# A helical minibinder on the surface of janus-B-like

The surface in front of us belongs to the Drosophila sex-regulated protein janus-B-like. It joins a short helix to a nearby loop and strand, with oily side chains in the middle and charges around the rim.

Here is the target: MCFVRLQTSLRIASNQILRCASQSPGKVLITTPKVAITDGSLNYLLVSIYIHGETLFARTLVRGHKDSHKSLFENFKNDMAEVGLCTKPLGGGMMEVNDKARTIKIKGACQTFGKADHYKAKEILKSFKKYENYKISVRS

And here is our 63-residue starting binder: SEEERRRIFRRIMRQMRILLRLAETDEELKRVAELFVDAMRKAFGIHLDKEKLLEELRREKAQ

Computed backbone of the complex, before any changes:
Amino acid sequence: MCFVRLQTSLRIASNQILRCASQSPGKVLITTPKVAITDGSLNYLLVSIYIHGETLFARTLVRGHKDSHKSLFENFKNDMAEVGLCTKPLGGGMMEVNDKARTIKIKGACQTFGKADHYKAKEILKSFKKYENYKISVRS
Amino acid sequence: SEEERRRIFRRIMRQMRILLRLAETDEELKRVAELFVDAMRKAFGIHLDKEKLLEELRREKAQ
């Protein structure tokens, strides 16, 4: 009977839509890690993410990669846009991450997006479980 | 105006309830608490105690 098969298909599609709702902008906003950096010499950015039109509910994140500051931001922006999050660059600099010595040195500026608040970056890093026992310094 | 402040507060409360419904882990609840504390500070200059708020959110999720 066509009606029974159609109803079953709609129920299956509805279940898939409900599971995909776990990827909503709000869910990504609260699950996105506040820090993503690797060992070594990195370019870093402070970035803001928020649901479009909801700037009061914004998070500030640390992102670092060996790529240029521009590429780092564009890749991050594109990833967030796919899940419905807006982004804003808050400035950048450089980090020297040494996982063996448990040290991070924060310095410099990003020519494209300006100089980040390095002390804000340090605060965010110290609040992240992996780095809570690291010696983190800001260099002029 | 006072009416605009009430609208902003209702919007903050609506958004917080949406995020609270989406939160499934304690780490996600911490993020909701942080977002709400920051929103209240930005909108009204009100400095809430994040740890007290988080404990209230934990109780609400347990119901």
């Amino acid at each position: 009977m066509c009606f029974v098969r159609l109803q079953t298909s709609l129920r299956i599609a509805s279940n898939q839509i409900l599971r995909c709702a776990s990827q909503s902008p709000g869910k990504v906003l609260i699950t996105t890690p506040k820090v993503a950096i690797t060992d070594g010499s990195l370019n870093y950015l402070l970035v803001s993410i928020y649901i479009h039109g909801e700037t009061l509910f914004a998070r500030t994140l640390v992102r670092g990669h060996k790529d240029s500051h521009k590429s780092l931001f564009e890749n991050f922006k594109n990833d967030m846009a796919e899940v419905g999050l807006c982004t804003k660059p808050l400035g950048g600099g450089m980090m020297e991450v040494n996982d063996k010595a448990r040290t991070i040195k924060i310095k410099g500026a990003c020519q494209t997006f300006g100089k980040a608040d390095h002390y804000k970056a340090k605060e965010i890093l110290k609040s992240f479980k992996k780095y809570e026992n690291y010696k983190i310094s800001v260099r002029s | 105006s006072e009416e605009e402040r009430r609208r902003i507060f209702r919007r903050i409360m609506r958004q917080m309830r949406i995020l609270l419904r989406l939160a499934e882990t304690d780490e996600e609840l911490k993020r909701v608490a942080e977002l709400f504390v920051d929103a209240m500070r930005k909108a009204f200059g009100i400095h809430l105690d994040k740890e007290k708020l988080l404990e209230e959110l934990r109780r609400e999720k347990a119901q």

Two binder helices cover the site. The binder's I12, L19, V32, L35, A39 and A43 lie against a patch that includes target I30, L56 and F57, while salt bridges reach target K27 and E54. Every structure and every shift in binding here is computed, not measured. We compare each mutant with the working design, the best one so far.

## The target's short helix and oily patch

Our first mutant combines L22A, E24D, L29I and R31N. Binder L22 touches target G26 and K27, and binder E24 pairs with that lysine. Binder L29 has no lasting partner, and R31 lies against target I30 and R59.

The predicted consequence is roughly preserved binding, so we keep the starting design. A22 and D24 still hold target K27, N31 hydrogen-bonds to the backbone of target I30, and binder E34 pairs with target K34. These gains may offset the lost contact between position 22 and target G26.

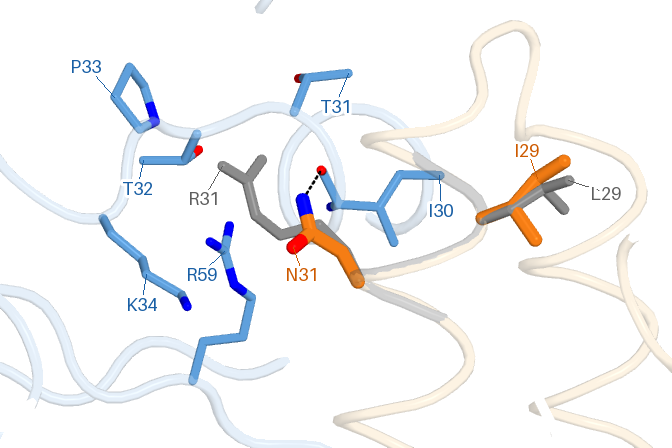
R31N and L29I, with target I30, K34 and R59; old side chains are gray, new ones orange and target residues blue. These views use one predicted model apiece and draw its polar contacts as dashes; some don't hold up in repeat predictions, and the text doesn't count them.

Next come L35F and F36M. Binder L35 nestles among target L29, F57, A58 and R59, while F36 only grazes target F57.

Following these changes, the modelled complex is far less stable. The binder cannot be placed reliably. Perhaps a rigid ring overfills the leucine's space, though F36M could also contribute.

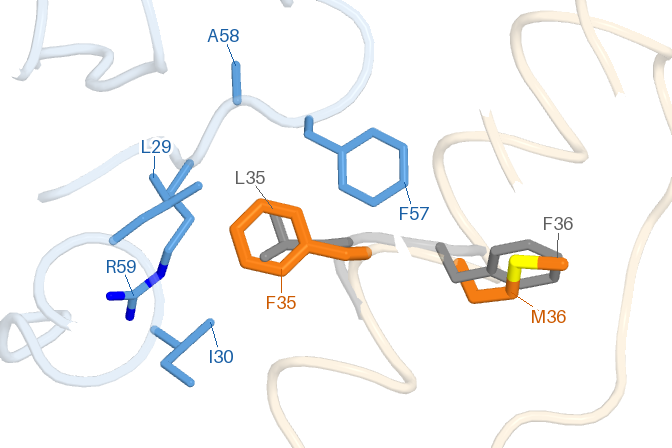
L35F and F36M, with target L29, F57, A58 and R59.

Now take Q15I with E24D. Binder Q15 rests against target E54 and F57, and E24 forms a salt bridge to target K27.

The direction of predicted binding is upward, and both changes enter the working design. I15 and D24 keep the same partners. Isoleucine plausibly suits the phenylalanine ring better than a polar amide does, but we cannot divide the credit.

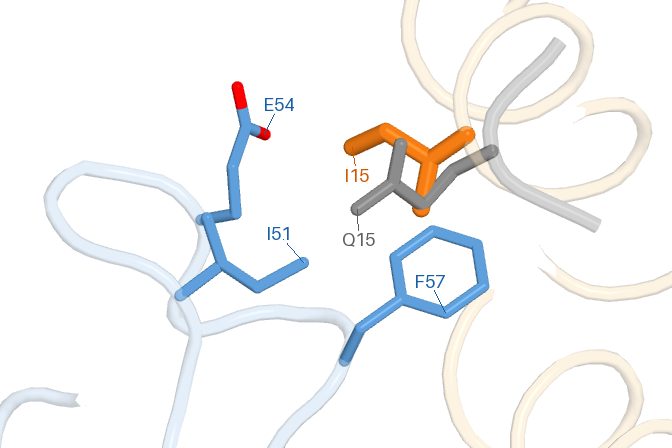
Q15I, with target I51, E54 and F57.

## The rim and the core behind it

We turn to I8L and E28W. Binder I8 just brushes target L56, while E28 pairs with target K27 and touches target T31.

The computed consequence is greatly weakened binding. No dependable arrangement emerges, so we can only suspect that trading a salt bridge for a bulky ring is costly.

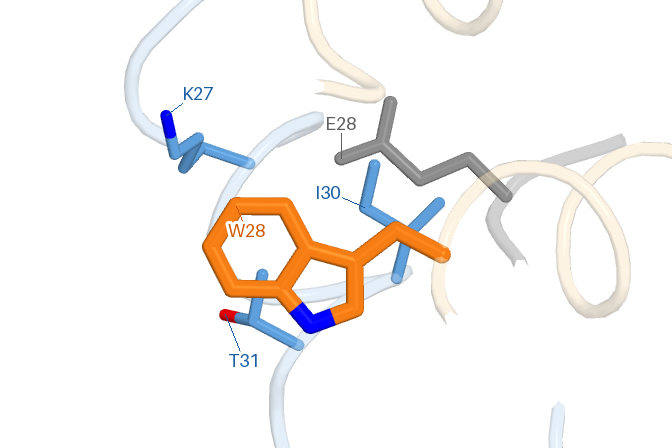
E28W, with target K27, I30 and T31.

Consider L19V with R31W. Binder L19 spans target G26 and F57. In the working design, R31 hydrogen-bonds to the backbone of target I30 and sits beside target R59, another positive charge.

Following this pair, the complex is predicted to be much less stable, and its geometry is uncertain. Valine may be too short to span the gap, or tryptophan too large for the rim.

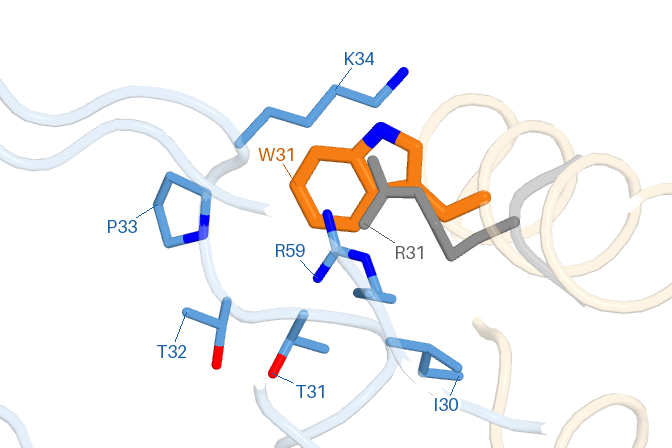
R31W, with target I30, K34 and R59.

What about I15M and E28K? Binder I15 touches target E54 and F57, and E28 offers its negative charge to target K27.

Predicted binding heads sharply downward. We have no trustworthy contacts to inspect, but a lysine facing a lysine suggests repulsion where there was attraction.

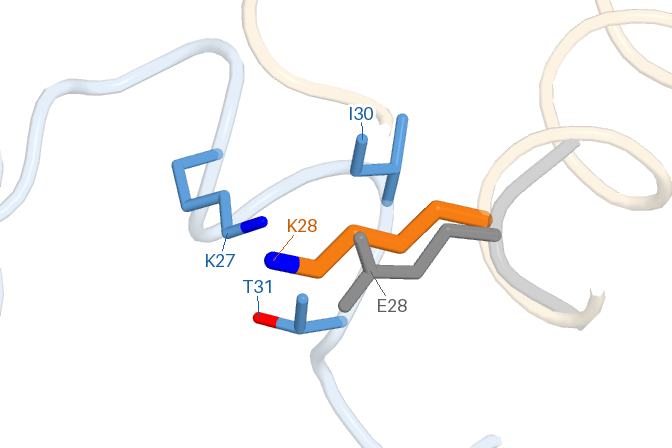
E28K, laid onto the working design's pose, with target K27, I30 and T31.

The next mutant carries I15K and V32L. Binder I15 lies against target E54 and F57, and V32 against target I30.

The expected consequence is much weaker binding. K15 keeps both neighbours without forming a salt bridge, and L32 loses steady contact with the target. Binder E34 does pair with target K34, but that probably cannot repay lost packing and a charge beside the oily patch.

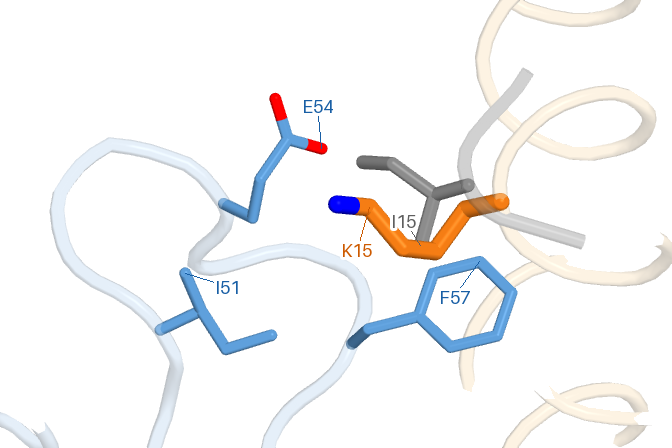
I15K, with target I51, E54 and F57.

## The second helix, from target K27 to L56

Here we have E28Q, R31E, F36L and A39M. Binder E28 pairs with target K27, and R31 meets target I30 and R59. Binder F36 skims target F57, while A39 sits against target L56 and F57.

Following these changes, the computed complex is far less stable. Yet Q28 hydrogen-bonds to target K27, and E31 gains salt bridges to target K34 and R59. M39 keeps the alanine's partners, but L36 makes no lasting contact and binder K42 leaves target L56. Extra bulk at 39 may be prying the helix away, despite the attractive charges.

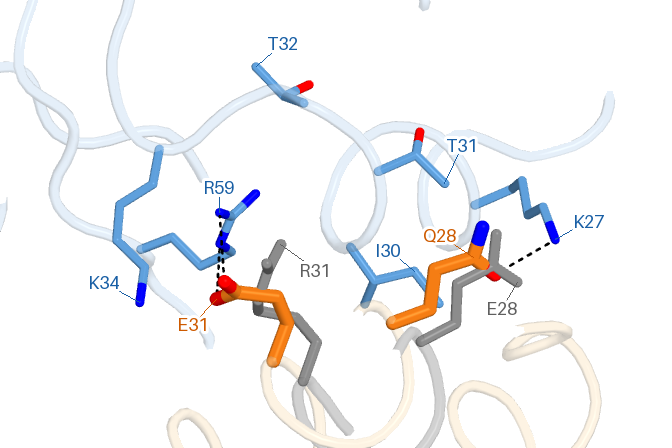
R31E and E28Q, with target K27, K34 and R59.

Now D24Q and E28M replace the two binder acids that pair with target K27.

For predicted binding, the direction is steeply downward. Q24 hardly reaches the lysine, M28 rests against target K27, I30 and T31, and binder L22 loses its backbone hydrogen bond to target K27. That lysine seems to need at least one acidic partner.

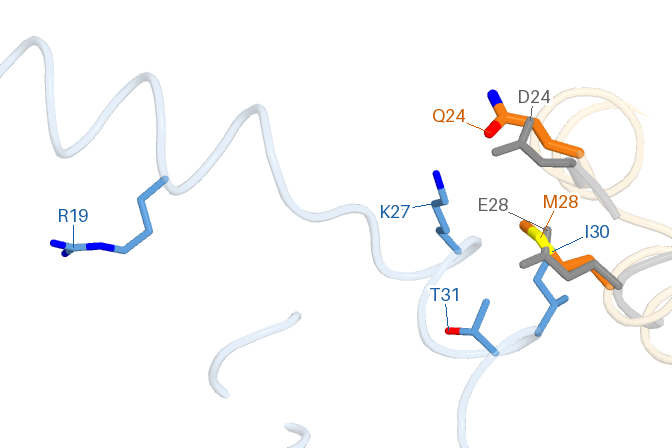
E28M and D24Q, with target K27, I30 and T31.

Let us look at E28Q with A39Y. Binder E28 meets target K27 and T31, and A39 meets target L56 and F57.

The modelled consequence is a large loss of binding. Q28 hydrogen-bonds to the lysine and Y39 keeps the alanine's neighbours, but binder I12 and A43 both lose target L56. Again, a large residue at 39 appears to hold the surrounding side chains off the surface.

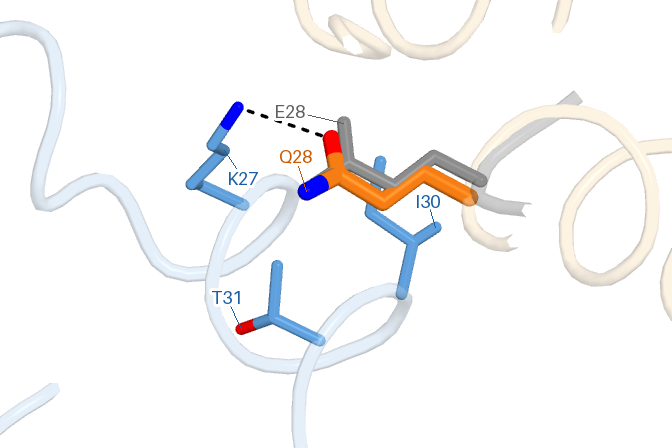
E28Q, with target K27, I30 and T31.

## Both helices and the edges of the site

This mutant combines R11H, I15M, E28Q and A43G. Binder R11 and E28 form salt bridges to target E54 and K27, respectively. Binder I15 touches target E54 and F57, and A43 touches target L56.

Following these changes, the predicted complex is less stable. The binder shifts, both salt bridges become hydrogen bonds, and M15 keeps the isoleucine's partners. G43 scarcely reaches target L56. Glycine removes a methyl group and tends to loosen helices, making it one plausible cause.

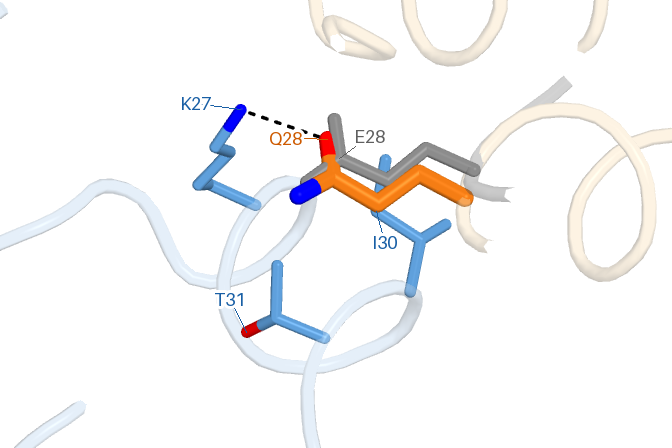
E28Q, shown with target K27, I30 and T31.

Next are L22R and L35Q. Binder L22 covers target G26 and K27, with a backbone hydrogen bond to the latter. Binder L35 fits against target L29, F57 and R59.

Computed binding moves far downward, and the binder has no well-defined placement. Arginine may repel the target's lysine, and glutamine probably sits poorly in an oily hollow.

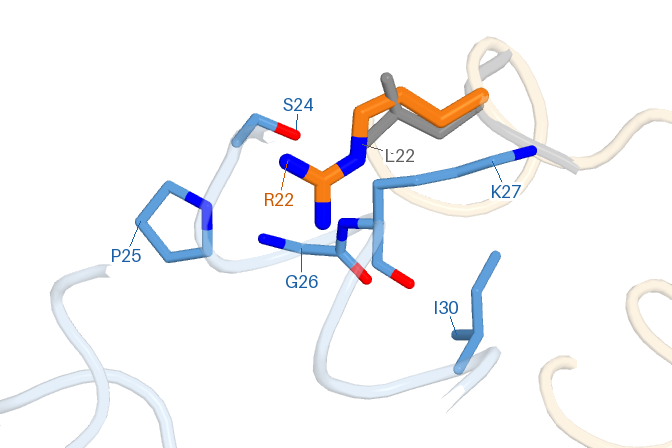
L22R, laid onto the working design's pose, with target G26, K27 and I30.

Now consider E28Q with R31N. Binder E28 pairs with target K27, while R31 bonds to the backbone of target I30 and lies close to target R59.

The predicted consequence is stronger binding, and we carry both changes forward. Q28 hydrogen-bonds to target K27 and touches target I30 and T31. N31 keeps the backbone bond without a positive charge beside target R59, and binder E34 pairs with target K34. Relief of repulsion is a likely contributor. Both changes have appeared in mutants we set aside, so their company seems to matter.

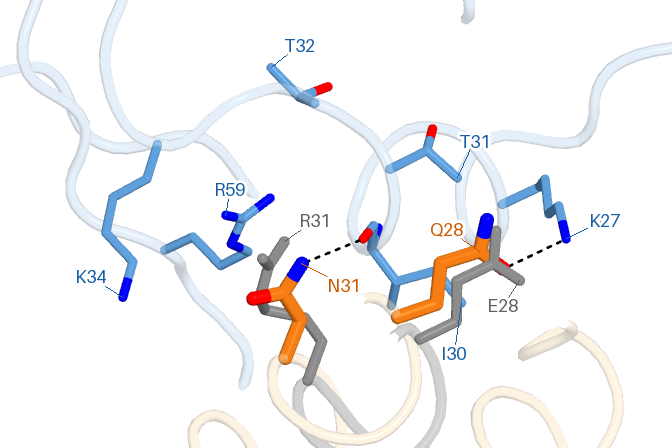
R31N and E28Q, with target K27, I30, K34 and R59.

We move to L19T, D24Y, V32N and F36W. Binder L19 touches target G26, I30 and F57, and D24 pairs with target K27. Binder V32 meets target I30, and F36 grazes target F57.

Following these changes, the complex is expected to be far less stable. No reliable structure tells us why, but two oily contact residues turn polar and the lysine loses its remaining acidic partner. Any of these could hurt.

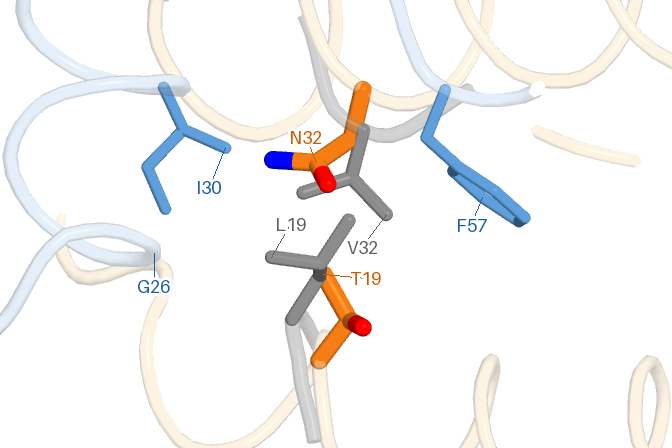
L19T and V32N, laid onto the working design's pose, with target G26, I30 and F57.

Take I8T, R11H, I15M and M16R. Binder I8 and M16 lightly brush target L56 and F57, respectively. Binder R11 pairs with target E54, and I15 touches target E54 and F57.

The direction for modelled binding is upward, and all four changes join the working design. H11 hydrogen-bonds to target E54, M15 rests on target F57, T8 stays marginal and R16 has no steady partner. Binder Q28 now hydrogen-bonds to target T31, while L19 loses target F57. These contacts do not explain the gain, and R11H and I15M also featured in an earlier predicted loss.

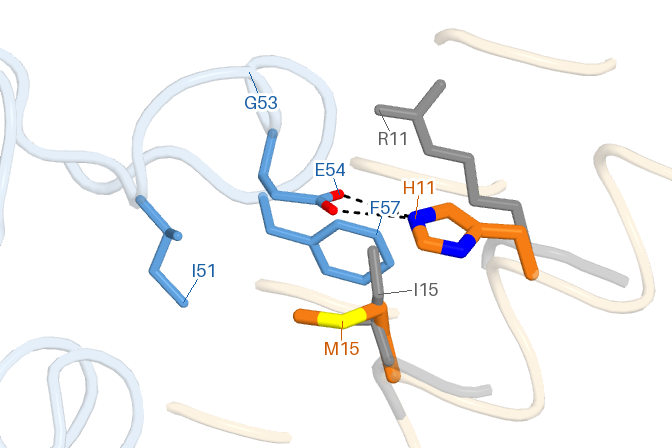
I15M and R11H, with target I51, E54 and F57.

Then come D24E, V32E, A39I and A43L. Binder D24 pairs with target K27, and V32 touches target I30. Both alanines lie against target L56, with A39 also meeting target F57.

The computed consequence is far weaker binding, without a dependable placement. Glutamate at 24 has paired with the lysine before, so the likelier causes are a charge against target I30 and crowding at target L56.

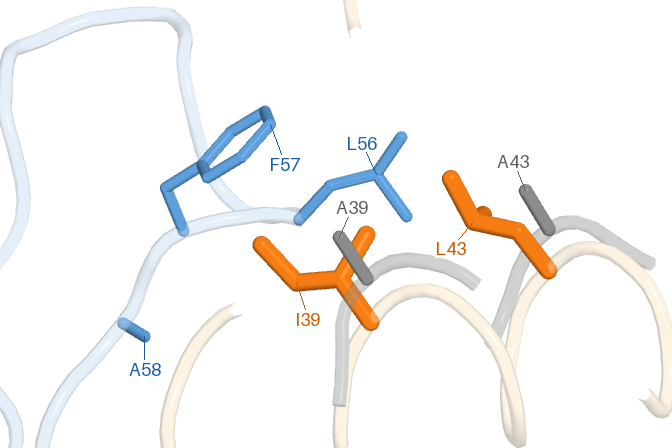
A39I and A43L, laid onto the working design's pose, with target L56, F57 and A58.

## The interface as a whole

The best design overall is: SEEERRRTFRHIMRMRRILLRLADTDEQLKNVAELFVDAMRKAFGIHLDKEKLLEELRREKAQ

It carries I8T, R11H, Q15M, M16R, E24D, E28Q and R31N. Its interface is confidently modelled, and it is predicted to bind far better than the start.

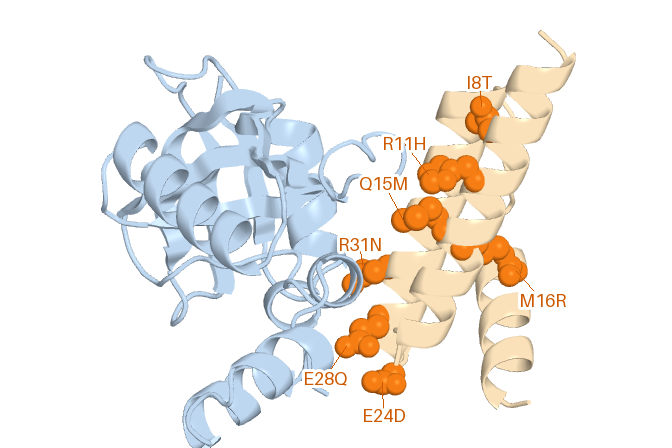
The whole final complex, with the target pale blue, the binder pale orange and side chains that differ from the start as orange spheres.

So what does this target want? Our changes come in groups, so the lessons for single positions are inferences. The predictions favor an intact oily core: binder I12 and L35 against target F57, V32 against target I30, and L19 and L22 over target G26. They favor a nonpolar methionine or isoleucine at binder position 15, and small alanines at 39 and 43, where target L56 comes close.

At the rim, they favor an acid at binder position 24 for target K27, a hydrogen-bonding partner at 11 for target E54, and neutral amides together at 28 and 31, beside target I30. They steer us away from polar or charged residues in the core, positive charge facing target K27, and added bulk against target L56.